Scientist: A tryptophan sits in a helix of the site we want to bind, with two aspartates just along the chain. It belongs to effector-associated constant component EACC1, from Streptomyces, possibly shown here as a single domain.

The target sequence: MIFGFDGDEQTVAGHTQSLAAWFDDTENLARAEITKLSRPPVPGRQGAFDEALRVYAESGQVLAAALTAYCNWLLYRVKSRSVPVKVTCPNGVEITATARSEQDVPRIKAKILRDCAM

The starting design, an 81-residue minibinder: SPPLSPAQQRAYRRALVRELRRRAREKFREKGRTDAEEIEVFVKTFAQRPDDNGVGLGQSAPGSPAAQEVLARFDPVLARA

A model of the two together, with the target as the first chain:
């Protein structure tokens, strides 16, 4: 399951770093494998930056815990800014949305649960 | 002092976050608030804040003076929760 973002490189890297710390602070995700996904450096342009987090777990319960932690992070993050998100389901479905307020987070969670068949 | 490895920083952060969580549970219980998710969000939100004196959670060995400074900043915020 991939938790990504949309926006300029600095904003995307900031969200990715914040969410990574949030997941690392979450004890019930200790059995999940969390990997930062970086854009490779492009010659003559910009260097690599972290653009998303991949969460791998063998347990659907651990993936559900990751989704809960992600939604709580989104509630926290949206208090100071809009968050354009791109979530890739394990089944390959891609979900795009923008969290503009706390009210958007339950709708985004419901869409993820539905489209990822969780 | 030599710079900490990424692994040491992660271990220090995890240990300190665990202590913050323990204190928050105790304090919230005193106030009659026992929602585990509320406590988790409170602790993790504090762990996102930049440190005004430059001391971060990953730079603070358990039991060190730096770790005690983090706890000293947390306790007033926790008291106001």
């Amino acid at each position: 399951m991939i938790f990504g973002f949309d926006g300029d490189e600095q904003t995307v890297a900031g969200h990715t770093q914040s969410l990574a710390a949030w997941f690392d602070d979450t004890e019930n995700l200790a059995r999940a494998e969390i990997t930062k996904l970086s854009r490779p450096p492009v010659p003559g342009r910009q260097g690599a930056f972290d653009e998303a987090l991949r969460v791998y777990a063998e347990s659907g319960q651990v993936l559900a815990a990751a989704l809960t932690a992600y939604c709580n992070w989104l509630l926290y993050r949206v208090k100071s800014r809009s968050v354009p998100v791109k979530v890739t389901c394990p089944n390959g479905v891609e979900i795009t949305a923008t969290a503009r307020s706390e009210q958007d987070v339950p709708r985004i969670k419901a869409k993820i649960l539905r489209d990822c068949a969780m | 002092s030599p710079p900490l490895s990424p692994a040491q920083q992660r271990a220090y952060r995890r240990a300190l976050v665990r202590e913050l969580r323990r204190r928050a549970r105790e304090k919230f219980r005193e106030k009659g608030r026992t929602d585990a998710e509320e406590i988790e969000v409170f602790v993790k939100t504090f762990a996102q804040r930049p440190d005004d004196n430059g001391v971060g959670l990953g730079q603070s060995a358990p039991g060190s003076p730096a770790a005690q400074e983090v706890l000293a900043r947390f306790d007033p915020v926790l008291a106001r929760a």

How do they meet?

Colleague: That tryptophan is the target's W22. The binder's first helix presents arginines to the target's acidic D24, D25 and E27, while its second lies against the target's S18, W22, T26, N72 and Y76. Every structure and binding effect we discuss is a model's prediction, and none is an experimental finding.

Scientist: What happens with E to N at position 37 of the binder, together with T to H at position 45?

Colleague: Predicted affinity is much lower. In the starting binder's second helix, E37 hydrogen-bonds to the target's N72, and T45 rests against the target's Y76. The variant has no reliable placement on the target. Asparagine may be too short or histidine too bulky, but the pair can't tell us which matters.

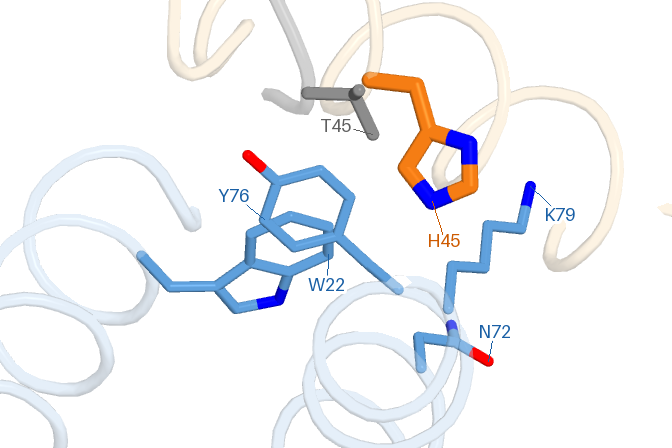
T to H at binder position 45 near target W22, N72, Y76 and K79, with the old side chain gray, the new one orange and target residues blue. The close-ups each come from a single predicted structure, whose polar contacts are dashed; the text goes by what most predictions agree on, which may be fewer bonds.

Scientist: And E to D at position 40?

Colleague: That gives higher predicted affinity, and the variant becomes the best design so far. This second-helix residue only grazes the target's D25, before and after. It keeps its charge and loses one methylene, and the contacts don't explain the gain.

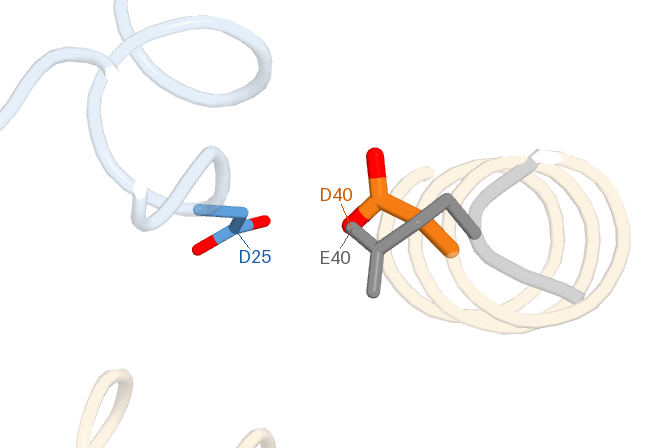
E to D at binder position 40, beside target D25.

Scientist: With D40 carried forward, what about K to A at position 44?

Colleague: Predicted affinity drops sharply. The binder's K44, in the second helix, lies against the target's W22 and D25 and hydrogen-bonds to its T26. Lysine offers a long hydrocarbon stem and a charged tip. Alanine has neither, which probably explains why no dependable complex emerges.

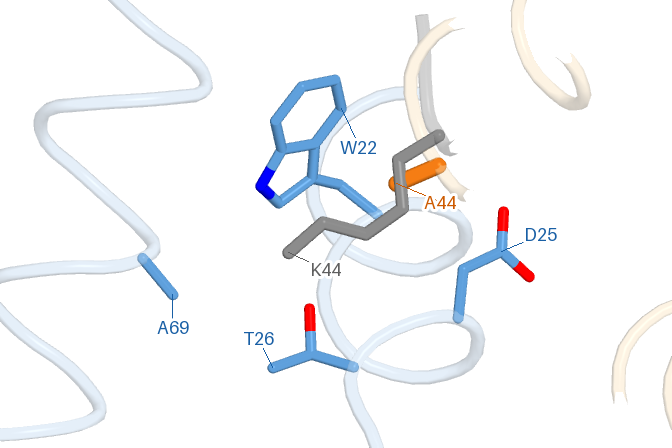
K to A at binder position 44, with target W22, D25, T26 and A69.

Scientist: How does K to H at position 44 compare with the best design so far?

Colleague: It is far lower in predicted affinity, and the binding arrangement is uncertain. Histidine can form hydrogen bonds, but it is shorter, stiffer and mostly neutral. I infer that it can't both cover the target's W22 and reach its T26 as lysine does.

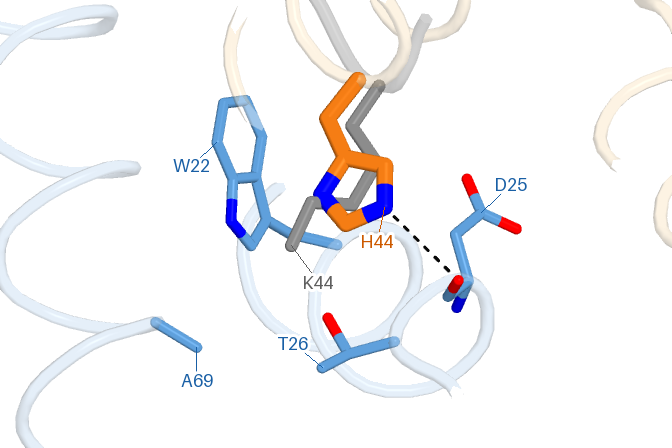
K to H at binder position 44, with target W22, D25, T26 and A69.

Scientist: What does E to Q at position 37 do?

Colleague: It lowers predicted affinity. The binder's E37 hydrogen-bonds to the target's N72, whereas glutamine only brushes that residue and the target's T68. The two side chains are nearly the same size, so the likely difference is that a charged carboxylate accepts a hydrogen bond more strongly than a neutral amide.

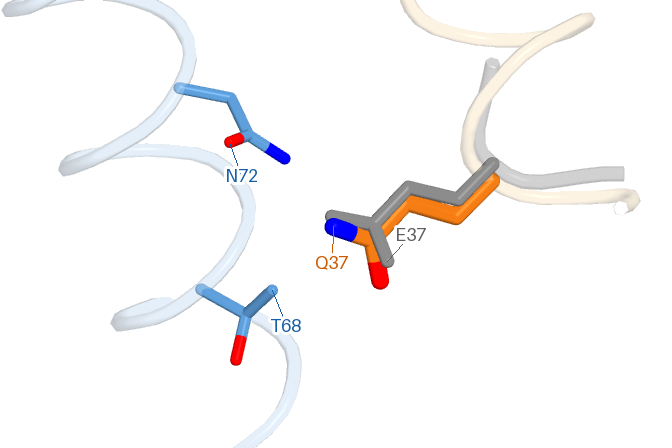
E to Q at binder position 37, near target T68 and N72.

Scientist: Suppose we combine P to E at position 6 with K to A at position 44.

Colleague: Predicted affinity is much lower, with no trustworthy docking. The binder's P6, early in the first helix, has no lasting contact with the target. Removing K44 from the target's W22, D25 and T26 already causes such a loss alone, so we learn only that the glutamate doesn't rescue it.

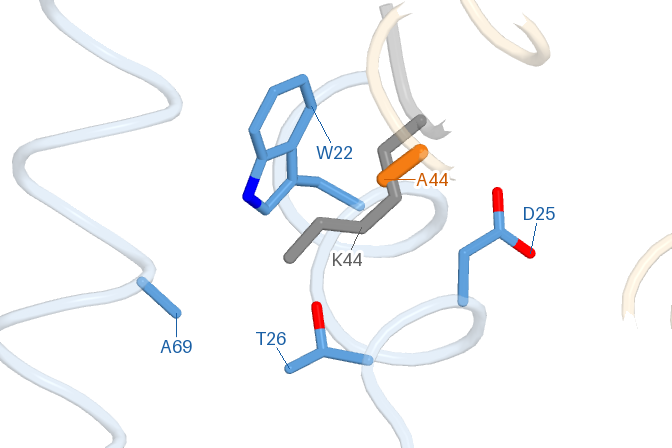
K to A at binder position 44, with target W22, D25, T26 and A69.

Scientist: How about V to I at position 17?

Colleague: Predicted affinity is essentially unchanged, so valine stays. Both residues sit in the binder's first helix against the target's D25. Both are branched and nonpolar, and the extra carbon apparently fits without adding anything useful.

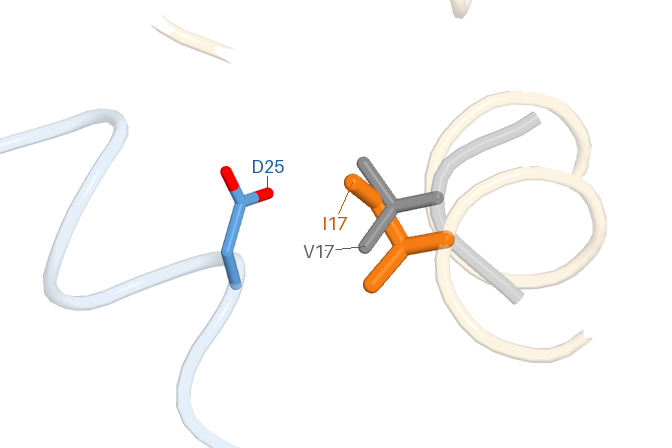
V to I at binder position 17, beside target D25.

Scientist: And T to Y at position 45?

Colleague: There is a steep fall in predicted affinity. The binder's small T45 fits against the target's Y76, but with tyrosine the complex can't be placed with confidence. Two aromatic rings can stack well if they have room, and this spot may not offer it.

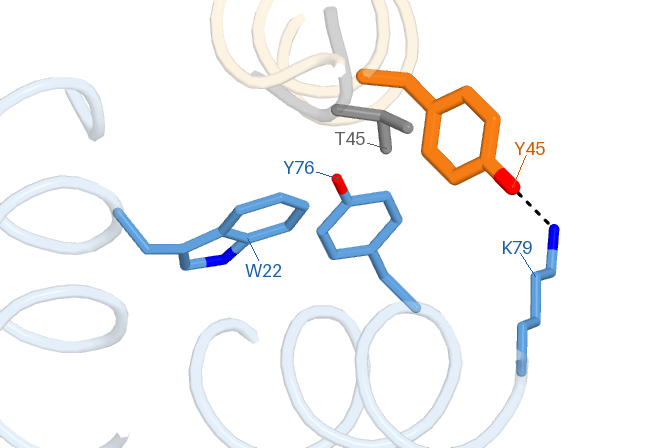
T to Y at binder position 45, with target W22, Y76 and K79.

Scientist: What comes of R to L at position 13?

Colleague: Much lower predicted affinity. From the first helix, the binder's R13 forms a salt bridge with the target's D25, and the leucine variant finds no convincing position. Leucine suits a helix but cannot pair with a carboxylate, so the charge pair seems important.

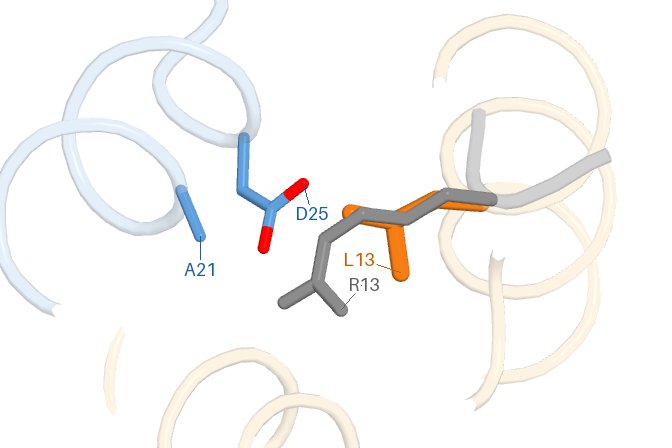
R to L at binder position 13, laid onto the earlier design's pose, with target A21 and D25.

Scientist: Take E to D at position 37 with K to Y at position 44.

Colleague: Together they leave predicted affinity far lower and the complex unresolved. Aspartate keeps the charge but may fall short of the target's N72. Tyrosine puts a rigid, neutral ring where lysine meets the target's W22, D25 and T26. Either swap could be responsible.

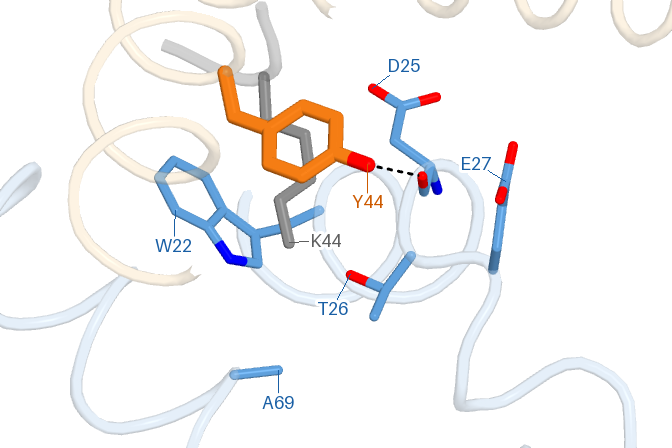
K to Y at binder position 44, with target W22, D25, T26, E27 and A69.

Scientist: What about E to L at position 37?

Colleague: Predicted affinity falls a long way, and no binding mode stands out. Leucine cannot make glutamate's hydrogen bond to the target's N72. The loss is greater than with glutamine, which suggests that polarity has value here even without charge.

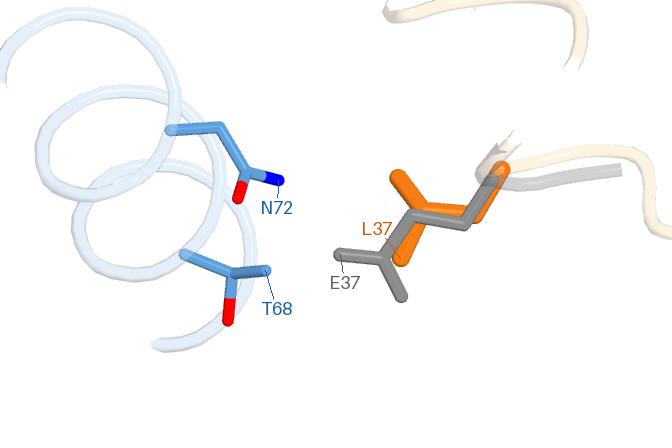
E to L at binder position 37, laid onto the earlier design's pose, with target T68 and N72.

Scientist: And R to A at position 25, along with E to K at position 37?

Colleague: This variant is much lower in predicted affinity. In the best design so far, the binder's first-helix R25 forms a salt bridge with the target's E27. Alanine can't do that, and lysine can't accept a hydrogen bond from the target's N72. With two swaps and no credible complex, I can't divide the blame.

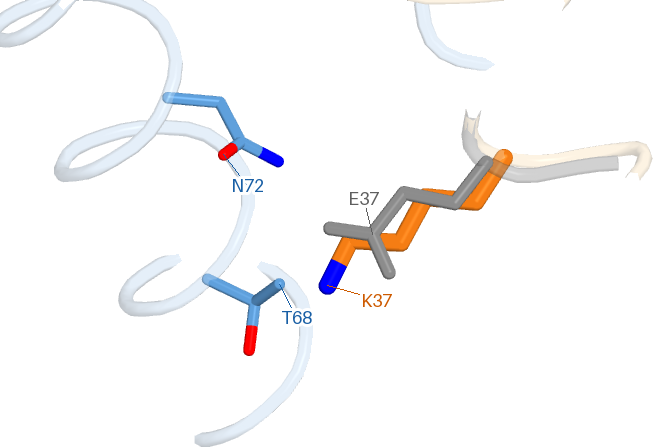
E to K at binder position 37, laid onto the earlier design's pose, with target T68 and N72.

Scientist: How does V to R at position 17 fare?

Colleague: Predicted affinity is far lower. The binder's valine nestles against the target's D25, and although arginine would complement that charge, the variant has no reliable fit. Since isoleucine is tolerated, the position seems to need a compact side chain. Arginine may crowd or repel the binder's R13 and R21, each one helical turn away.

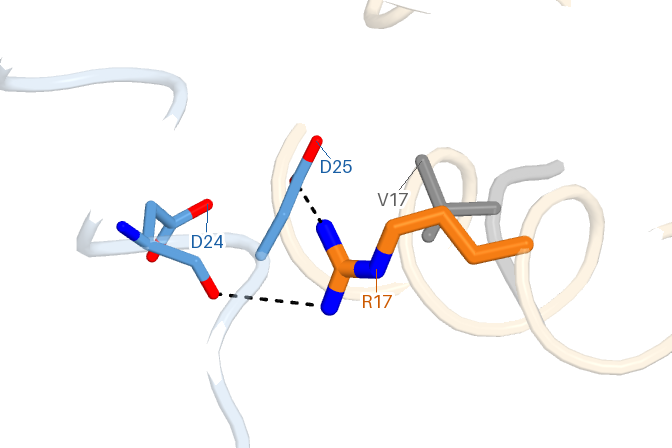
V to R at binder position 17, near target D24 and D25.

Scientist: What of R to N at position 21?

Colleague: Predicted affinity takes a large drop. The binder's R21, in the first helix, hydrogen-bonds to the backbone of the target's D25, lies along its E27 and forms a salt bridge with that glutamate. Short, neutral asparagine is unlikely to do all three, and the variant's placement is doubtful.

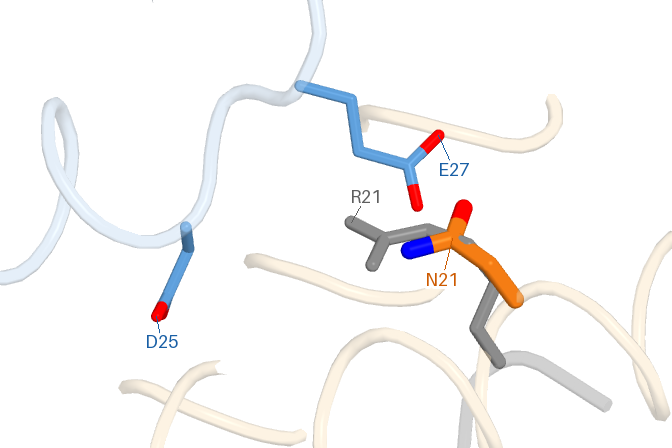
R to N at binder position 21, with target D25 and E27.

Scientist: Consider K to F at position 44 plus Q to K at position 48.

Colleague: The result is much lower predicted affinity, without a well-defined complex. The binder's second-helix Q48 hydrogen-bonds to the side chain and backbone of the target's S18, and sits against its S18, W22 and Y76. Lysine lacks that amide's ability to both donate and accept, while phenylalanine at 44 has no polar tip for the target's T26. Neither swap is tested alone.

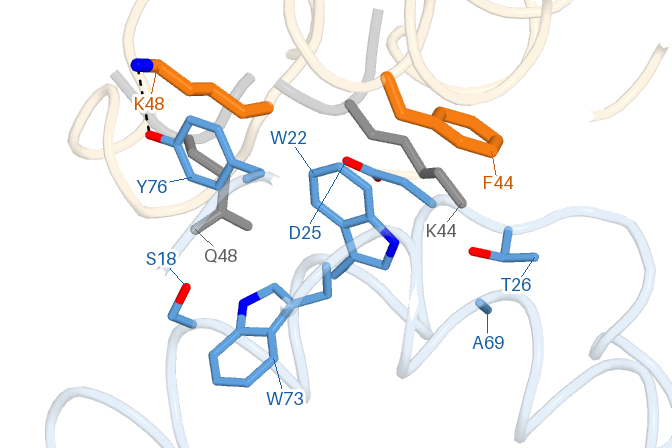
Q to K at binder position 48 and K to F at position 44, with target S18, W22, D25, T26, A69, W73 and Y76.

Scientist: What happens with P to L at position 50 and S to M at position 60?

Colleague: Predicted affinity is much higher, making this the best design so far. Neither binder position, 50 in the second helix or 60 in a loop, holds a steady target contact before or after. The changes appear elsewhere. The binder's R49 now lies against the target's Y76, and its D52 hydrogen-bonds to that tyrosine and forms a salt bridge with the target's R77. The binder's Q48 stops packing against the target's S18 but keeps its hydrogen bonds.

Scientist: How could residues away from the target do that?

Colleague: Proline lacks the backbone NH that a helix uses for hydrogen bonding. Leucine may let the helix continue more regularly, positioning the binder's R49 and D52. That is an inference, and the methionine could contribute too.

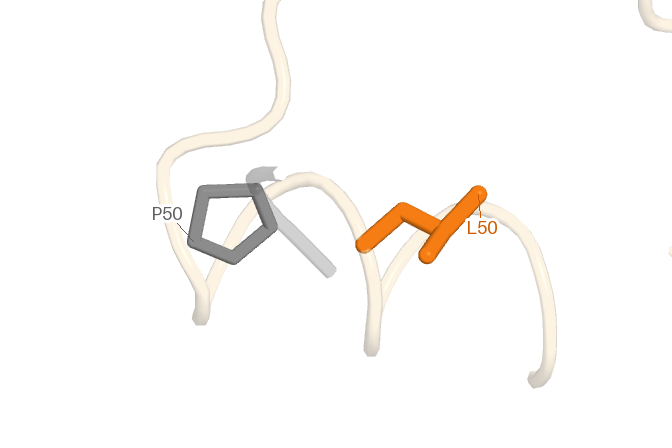
P to L at binder position 50, with no target residue close enough to be drawn.

Scientist: Keeping D40, L50 and M60, what about R to V at position 14 with D to W at position 52?

Colleague: Predicted affinity ends up far lower. The binder's first-helix R14 packs against the target's D24 and forms a salt bridge with it, while valine only skims the target's D24 and D25. Tryptophan at 52 makes no persistent contact, giving up the bonds to the target's Y76 and R77. Packing also disappears between the binder's K44 and the target's T26, and between the binder's R49 and the target's Y76. Each swap removes a charge pair, so both may contribute.

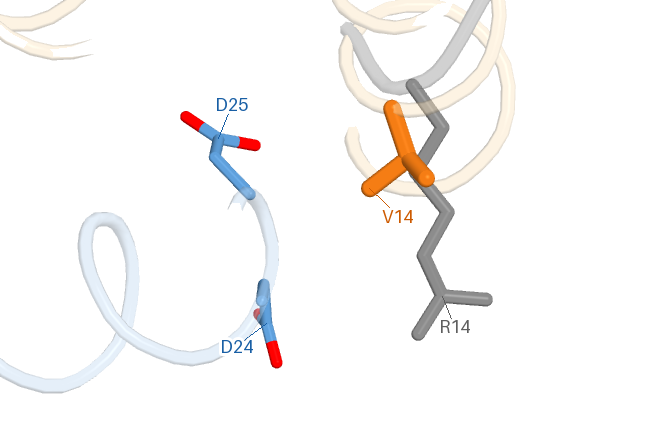
R to V at binder position 14, near target D24 and D25.

Scientist: And E to Q at position 37 with K to E at position 44?

Colleague: Predicted affinity is much lower, and the complex is uncertain. Glutamine alone already loses the hydrogen bond to the target's N72 in an earlier design. Glutamate at 44 puts a negative charge where lysine meets the target's W22, T26 and acidic D25, which plausibly adds repulsion.

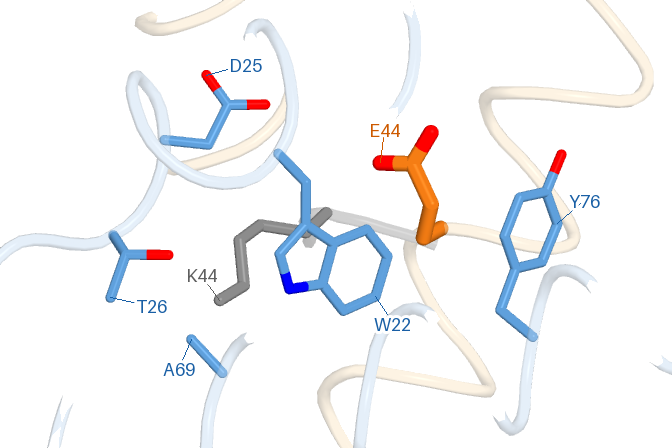
K to E at binder position 44, with target W22, D25, T26, A69 and Y76.

Scientist: What does D to Q at position 40 give?

Colleague: About the same predicted affinity, so aspartate stays. The binder's D40 lightly touches the target's D25, T26 and E27. Glutamine reaches the target's loop, resting on E27 and hydrogen-bonding to its backbone. The added contacts bring no clear benefit, perhaps because fixing a flexible side chain in place has a cost.

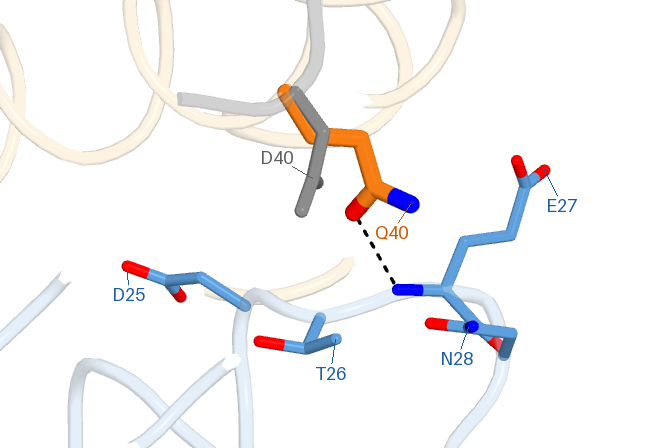
D to Q at binder position 40, with target D25, T26, E27 and N28.

Scientist: Which design is best overall?

Colleague: The one with E to D at position 40, P to L at position 50 and S to M at position 60. Its predicted affinity is far higher than the starting design's, and its interface is modelled with confidence.

Its sequence: SPPLSPAQQRAYRRALVRELRRRAREKFREKGRTDAEEIDVFVKTFAQRLDDNGVGLGQMAPGSPAAQEVLARFDPVLARA

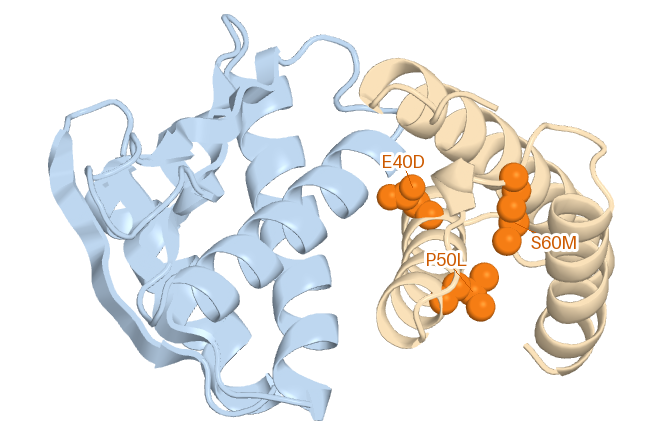
The whole final complex, with the target pale blue, the binder pale orange and the side chains that differ from the start as orange spheres.

Scientist: So what does this target want from a binder?

Colleague: The predictions favor arginines along the first helix, facing the target's acidic D24, D25 and E27. Single swaps support the binder's R13 and R21, while its R10, R14 and R25 make contacts that aren't tested separately. Binder position 17 suits a compact valine or isoleucine.

On the second helix, they favor glutamate at 37 for the target's N72, lysine at 44 for its W22, D25 and T26, and a small residue like threonine at 45 against its Y76. The binder's V41 also meets the target's N72, Q48 its S18, R49 its Y76, and D52 its Y76 and R77, though their individual worth is less certain. Binder position 40 accepts aspartate or glutamine, and leucine at 50 with methionine at 60 is favored as a pair.

The predictions argue against replacing the binder's K44, removing the charge at 13, 21 or 37, adding a large ring at 45, or putting arginine at 17 just because an acid is nearby.